# Reshaping a minibinder for a HIT domain protein

A methionine marks this site, offering a flexible, oily side chain among leucines, histidines and acidic loops. It belongs to the target, a HIT domain-containing protein from Bacillales.

Target sequence: MTVNHKLEGMECMGCALAKKDLSVHVVYEDEFVCCILDHDPFNEGHTLILPKQHFRYVDEFDSETAIAVMKASQLLSKALKNIFNPNGITVCQNGGTIDELSHYHMHIVPRYENQSFASFYTEEPWDNEDLKEKLPRTRNELAKVISELF

Starting binder, 89 residues: SRRRGRRLAFRAQKFLDLAEYLLEMAAEAGETSEVSLRIQAKVRAQLAATKRLLALIEAYAQAAGGGDPDAIDDAVVDELQRQFEEIKQ

Computed backbone of the complex, before any changes:
């Protein structure tokens, strides 16, 4: 009997998060994507959209994944605007050596005019312990609002 | 200014923090499925490897001058970055 070597090493941290094989703060999920709160948020409501398949960059998506990622970003943007009334929303992906995960994840981040525009990309820790402590409450509120948008 | 060593140290620290967070969440949730336990074991190995990488970055920063990661030679940073990319797999 031949061992299927393709199954070995396919358990990247991002894949595990997207499949919910480890506990995370899920706010929305469908067949193709899982949306979780960032554990190290820049602002309250900072969310990640992870495709369930392992992709590294946006140009790797099949059409169904591309549609699902964009639809999730629409839902998250609406919900974040509803809850937090931000001045704007940052939508971005950081790939390659400039990110800590090799699995594609789109950031959806509420932004405010009283914060430096560039501070999201600082290479210094943010002062966000209060936001980290609030993650369960933020998750519950965001998931509730998203469910009401259906 | 050039901050390649500092960027590597920062990204490695963020990965370490994520690994610790995920293991804490798994412990709090009481995750005992076979798949979750296998993934936790991999995350623990990645955590240990990242701690060793951060210690190595610190050692090179001391050797290069006063513990400043920005003083680490670019060729050394390239190799350490390659090791970090391997850890993330």
């Amino acid at each position: 009997m031949t061992v299927n070597h393709k199954l070995e090493g396919m358990e990247c941290m991002g894949c595990a998060l997207a499949k919910k094989d480890l506990s995370v703060h899920v706010v929305y999920e469908d067949e193709f994507v899982c949306c979780i709160l960032d554990h190290d948020p820049f602002n309250e409501g900072h969310t990640l959209i992870l495709p369930k398949q392992h992709f590294r960059y946006v140009d790797e998506f099949d059409s169904e994944t591309a549609i699902a990622v964009m639809k999730a970003s629409q839902l998250l943007s609406k919900a974040l605007k509803n809850i937090f009334n931000p001045n704007g929303i940052t939508v971005c992906q950081n790939g390659g050596t400039i990110d800590e995960l090799s699995h594609y994840h789109m950031h959806i981040v509420p932004r405010y005019e009283n914060q430096s525009f560039a501070s999201f990309y600082t290479e210094e820790p943010w002062d966000n312990e209060d936001l980290k402590e609030k993650l369960p409450r933020t998750r519950n509120e965001l998931a509730k609002v998203i469910s009401e948008l259906f | 200014s050039r901050r390649r060593g500092r960027r590597l140290a920062f990204r490695a620290q963020k990965f370490l923090d994520l690994a610790e967070y995920l293991l804490e969440m798994a412990a709090e949730a009481g995750e005992t499925s076979e798949v979750s336990l296998r993934i936790q074991a991999k995350v623990r190995a990645q955590l240990a490897a990242t701690k060793r990488l951060l210690a190595l970055i610190e050692a090179y920063a001391q050797a290069a001058g006063g513990g400043d990661p920005d003083a680490i030679d670019d060729a050394v940073v390239d190799e350490l970055q390659r090791q970090f990319e391997e850890i993330k797999q």

All structures and binding outcomes here are computed, not measured. Each trial alters the best design so far, called the template. Residues are the binder's unless labelled as the target's.

## Trial 1

Problem: How is binding affected by p.Phe10Gln, p.Met25Thr, p.Glu31Lys and p.Gln89Thr?

Solution: It isn't, really, in the prediction. Gln10 hydrogen-bonds to target Glu123 and Glu124, where phenylalanine only packed. However, positions 25 and 31 largely release target Ser23, and Arg11 and Lys14 lose salt bridges. Gains and losses may cancel; the template stays.

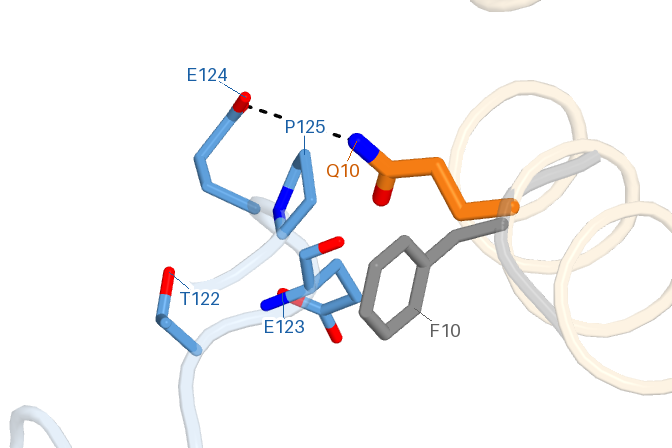
Swap p.Phe10Gln, old side chain gray and new orange, with target Glu123 and Glu124 in blue. Throughout, dashed lines are the polar contacts of just the one model drawn; only those that persist from model to model count as bonds in the text.

## Trial 2

Problem: Do p.Phe10Trp and p.Lys88Gly damage binding?

Solution: They do; predicted binding suffers. Trp10 extends to target Pro125, but Gly88 gives up lysine's hold on target Asp99 and Glu100. Glycine may also loosen helix 3.

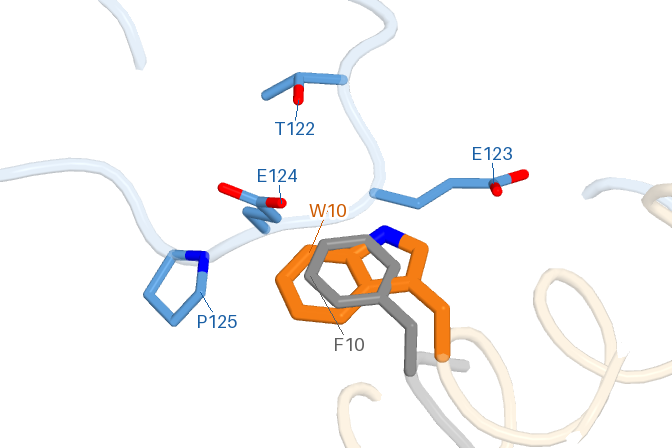
Swap p.Phe10Trp beside target Glu123, Glu124 and Pro125.

## Trial 3

Problem: Do p.Leu18Ala, p.Val35Leu, p.Gln40Arg and p.Glu85Asp do anything to binding?

Solution: Yes, they greatly weaken it in the prediction. No reliable docking emerges. Leu18, on helix 1, normally nestles against target Met13, His39 and Leu101, so alanine plausibly leaves a cavity.

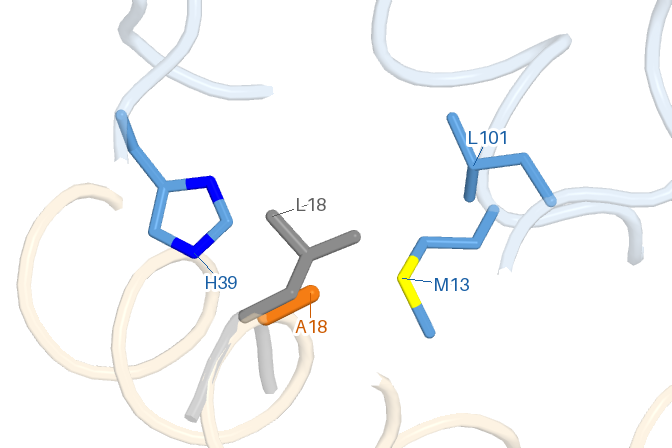
Swap p.Leu18Ala among target Met13, His39 and Leu101.

## Trial 4

Problem: How is binding affected by p.Leu18His, p.Met25Thr, p.Lys42Asp and p.Gln81Tyr?

Solution: Negatively, as modelled. The more polar His18 loses target Leu101, while Asp42 drops lysine's hydrogen bond to the backbone of target Glu11. Helix 2 also loses packing against target Met13 and Ala16, suggesting a poorer hydrophobic fit.

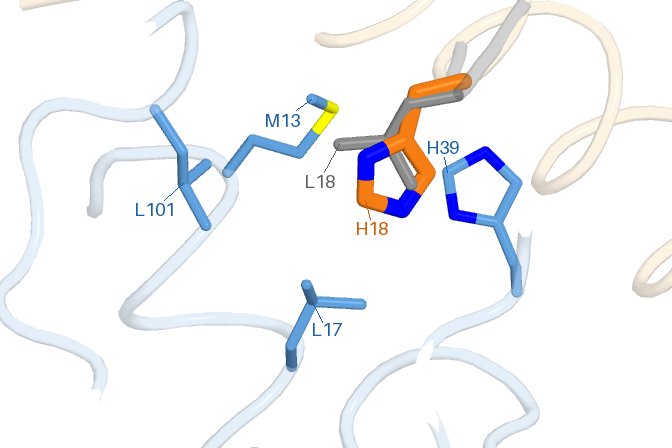
Swap p.Leu18His among target Met13, His39 and Leu101.

## Trial 5

Problem: Do p.Arg11Val and p.Tyr21Ala damage binding?

Solution: They don't; predicted binding is stable. Val11 trades arginine's polar bonds for packing along target Ile98 to Glu100. Ala21 cannot hydrogen-bond to target His25 but still meets target His39. Those bonds appear dispensable, though the template stays.

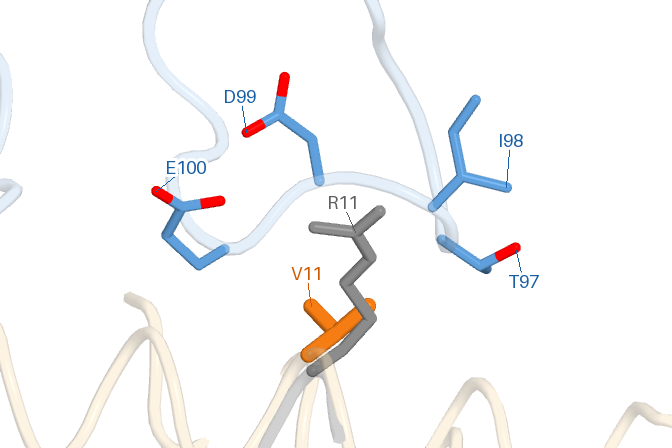
Swap p.Arg11Val beside target Ile98, Asp99 and Glu100.

## Trial 6

Problem: Do p.Glu31Ala and p.Glu85Asp change binding at all?

Solution: Yes, they are predicted to weaken it. Loop residue Ala31 loses packing on target Leu22 and hydrogen bonds to target Ser23, while position 85 remains peripheral. Trial 1 tolerates similar losses, so contacts alone don't explain this.

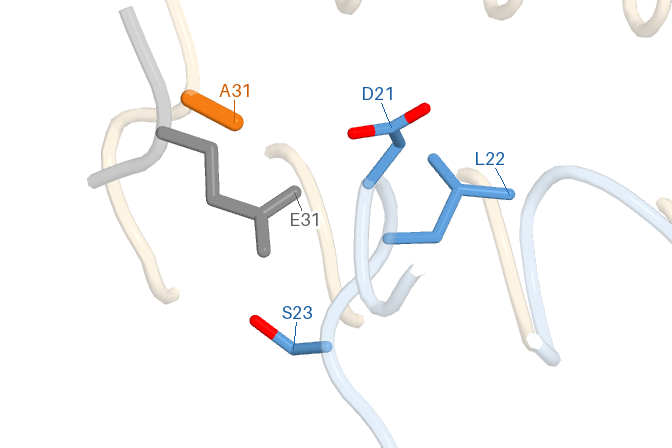
Swap p.Glu31Ala near target Asp21, Leu22 and Ser23.

## Trial 7

Problem: How is binding affected by p.Tyr21Glu, p.Met25Gln, p.Arg38Pro and p.Lys88Ile?

Solution: Hardly at all, as computed. Bonds to target His25, Glu11 and Asp99 disappear. New hydrogen bonds, from Gln25 to target Ser23 and from the Ile88 backbone to target Ser102, may compensate. The template stays.

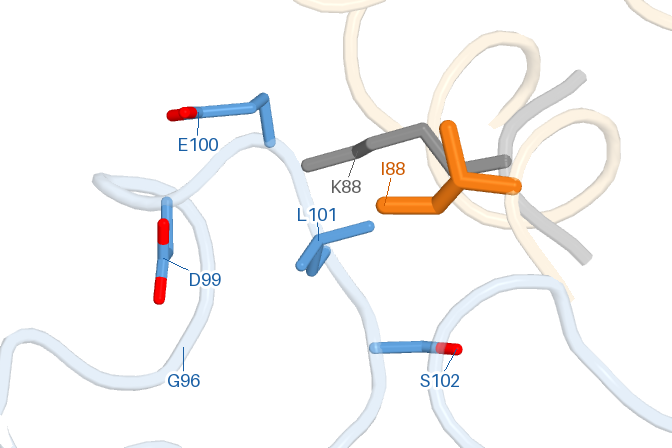
Swap p.Lys88Ile near target Asp99, Glu100 and Ser102.

## Trial 8

Problem: Do p.Arg11Asn, p.Ala26Ser, p.Glu31Leu and p.Ile39Ala damage binding?

Solution: They don't; predicted binding improves. Ser26 adds a hydrogen bond to the backbone of target Ser23, and Asn11 keeps one to target Ile98. Leu31 and the smaller Ala39 both rest against target Leu22, which may prefer uncharged neighbours. No swap earns individual credit; all four enter the template.

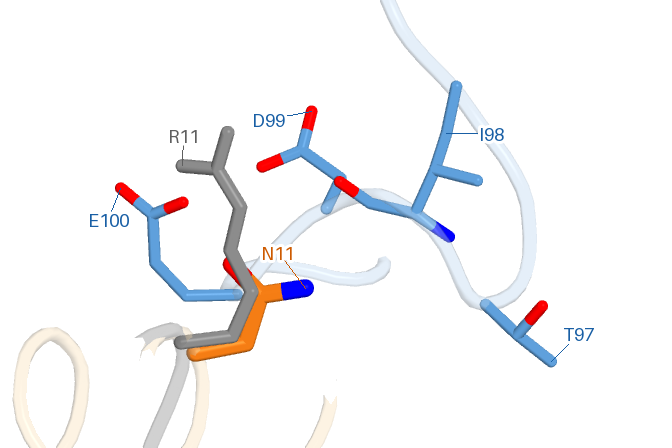
Swap p.Arg11Asn beside target Ile98, Asp99 and Glu100.

## Trial 9

Problem: Do p.Ser1Gly and p.Leu22Ala do anything to binding?

Solution: Yes, they strengthen it in the model. Position 1 makes no lasting contact. Ala22 keeps target Leu22 but releases target Met13 and Leu17, while Leu18 gains packing on target Leu17 and a backbone hydrogen bond to target His39. Less bulk perhaps lets helix 1 settle. Both swaps join the template.

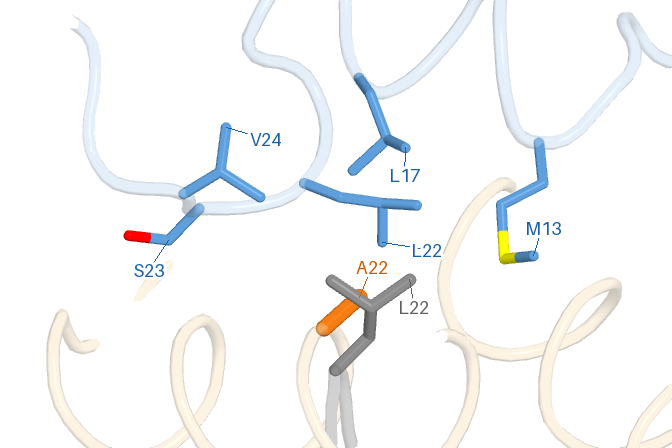
Swap p.Leu22Ala facing target Met13, Leu17 and Leu22.

## Trial 10

Problem: How is binding affected by p.Arg7Phe, p.Ser36Arg, p.Gln81Asn and p.Ile87Trp?

Solution: Very negatively, in the prediction. Uncharged Phe7 forfeits the salt bridge to target Glu123 and also leaves target Ile98. Bulky Arg36 loses serine's hydrogen bond to the backbone of target Asp21. Either change could contribute.

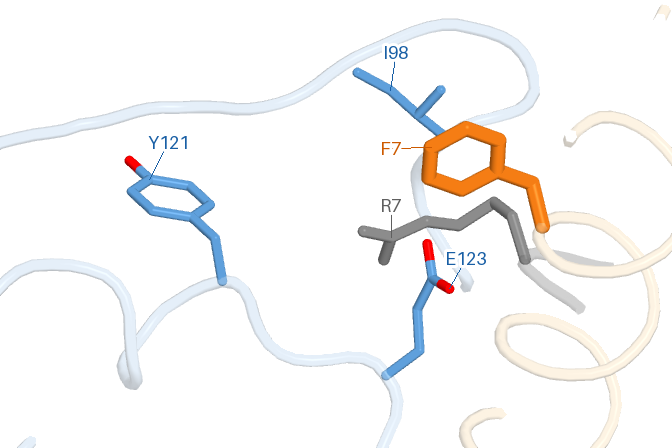
Swap p.Arg7Phe near target Ile98, Tyr121 and Glu123.

## Trial 11

Problem: Do p.Asp17Tyr, p.Leu18Thr, p.Gln46Thr and p.Lys88Tyr damage binding?

Solution: They do; predicted binding suffers badly. Both tyrosines gain contacts, around target His39 and Ser102 respectively. Yet short, polar Thr18 retains only target Met13, and the lost packing probably outweighs these additions.

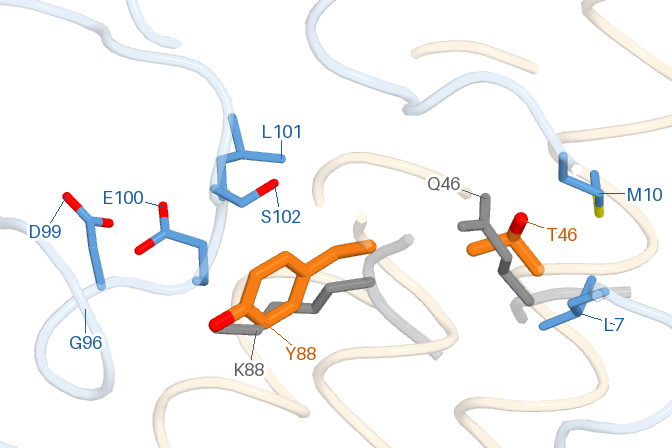
Swaps p.Lys88Tyr and p.Gln46Thr with target Met10, Glu100, Leu101 and Ser102.

## Trial 12

Problem: Do p.Asp17Ser, p.Glu24Lys, p.Val35Ala and p.Val43Thr change binding at all?

Solution: Yes, they are predicted to strengthen it. Ser17 hydrogen-bonds to target His39, which aspartate only grazed, and Phe15 reaches target Leu101. Ala35 and Thr43 pack less than the valines, and Lys24 makes no lasting contact. The new bonds may help, as may shedding negative charge against an acidic target. All four enter the template.

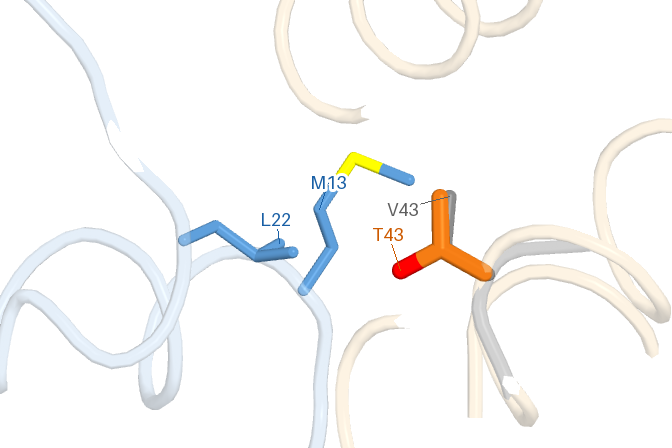
Swap p.Val43Thr near target Met13 and Leu22.

## Trial 13

Problem: How is binding affected by p.Arg2Pro, p.Asn11Leu, p.Ser26Ala and p.Asp73Pro?

Solution: It isn't, really, as modelled. Leu11 and Ala26 lose hydrogen bonds to the target backbone, perhaps offset by leucine's packing and a new salt bridge from Arg6 to target Glu124. Both prolines occupy loops off the interface. The template stays.

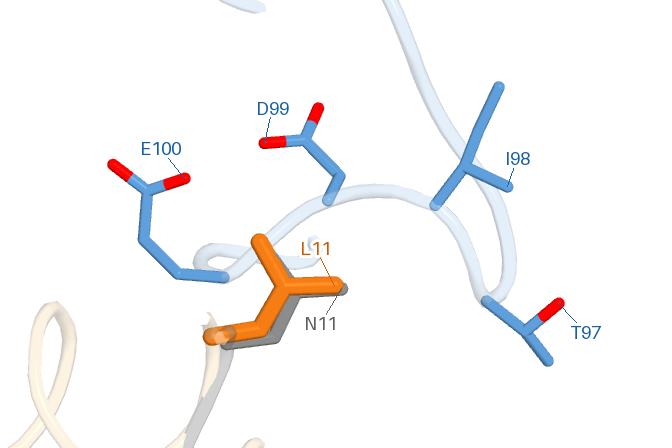
Swap p.Asn11Leu beside target Ile98, Asp99 and Glu100.

## Trial 14

Problem: Do p.Asn11Leu, p.Phe15Met, p.Ala22Val and p.Ala29Leu damage binding?

Solution: They do; computed binding suffers. Met15 loses the ring's contacts with target Met13 and Leu101, and Leu18 leaves target Leu17, possibly because Val22 restores bulk. Leu11, tolerated in trial 13, is a less likely cause.

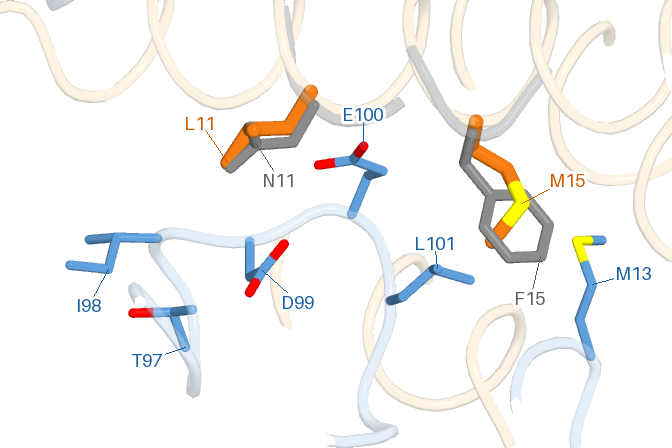
Swaps p.Asn11Leu and p.Phe15Met with target Met13, Ile98, Glu100 and Leu101.

## Trial 15

Problem: Do p.Arg3Lys and p.Leu31Val do anything to binding?

Solution: Not really; the prediction is neutral. Lys3 sits off the interface, and the shorter Val31 leaves target Leu22 and only brushes target Ser23. That packing seems optional here. The template stays.

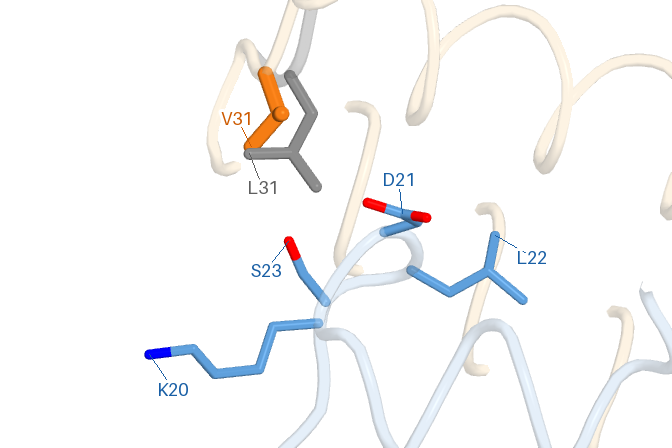
Swap p.Leu31Val near target Leu22 and Ser23.

## Trial 16

Problem: How is binding affected by p.Phe84His and p.Gln89Phe?

Solution: Negatively, in the model. His84, on helix 3, loses phenylalanine's packing against target Glu100, and Phe15 slips off target Leu101. Terminal Phe89 reaches target Met10 and His54, apparently without compensating.

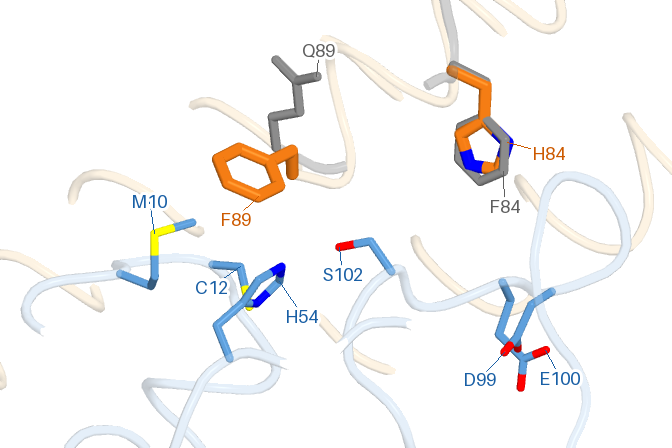
Swaps p.Gln89Phe and p.Phe84His with target Met10, His54 and Glu100.

## Trial 17

Problem: Do p.Arg2Val, p.Leu18Lys, p.Tyr21Asn and p.Ser36Arg damage binding?

Solution: They do; predicted binding suffers severely. With no trustworthy complex, the new contacts are unknown. Lys18 would presumably bury a charge among target Met13, Leu17 and Leu101, and Asn21 might fall short of target His25.

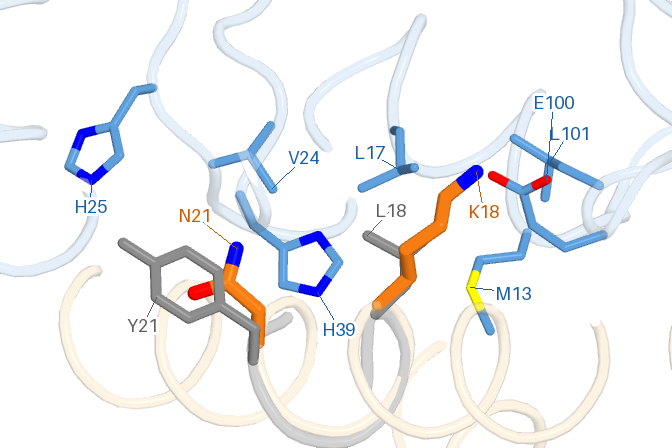
Swaps p.Leu18Lys and p.Tyr21Asn, overlaid on the template's pose, with target Met13, His25, His39 and Leu101.

## What the predictions favor

The best design comes from trial 12 and also carries the swaps of trials 8 and 9. Its modelled interface is confident, and its predicted binding is far better than the start's.

Final sequence: GRRRGRRLAFNAQKFLSLAEYALKMSAEAGLTSEASLRAQAKTRAQLAATKRLLALIEAYAQAAGGGDPDAIDDAVVDELQRQFEEIKQ

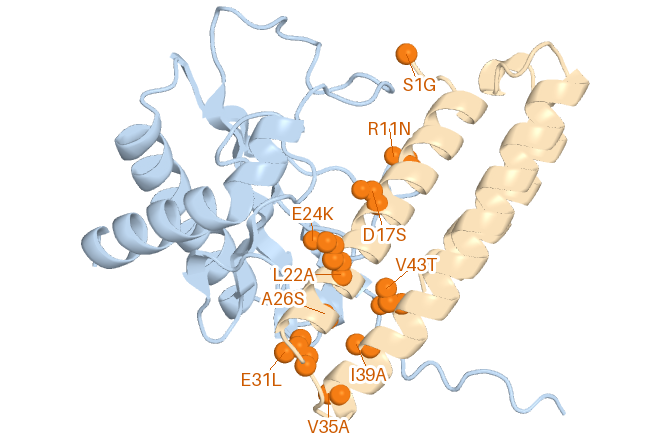
The final complex, target pale blue and binder pale orange, with side chains changed from the start as orange spheres.

The predictions favor a hydrophobic centre on helix 1, with Leu18 and Phe15 against target Met13 and Leu101. Beside it, they favor a small residue at 22 and serines at 17, 26 and 36, which hydrogen-bond to target His39, Ser23 and Asp21. Positive Arg7 pairs with target Glu123, and aromatic Phe84 rests on target Glu100. Positions 11, 21 and 25 appear more forgiving.

Because the swaps come in groups, these preferences are inferences. The predictions argue against arginine at 36, against losing Arg7, Phe15 or Phe84, and most consistently against a small, polar or charged replacement for Leu18.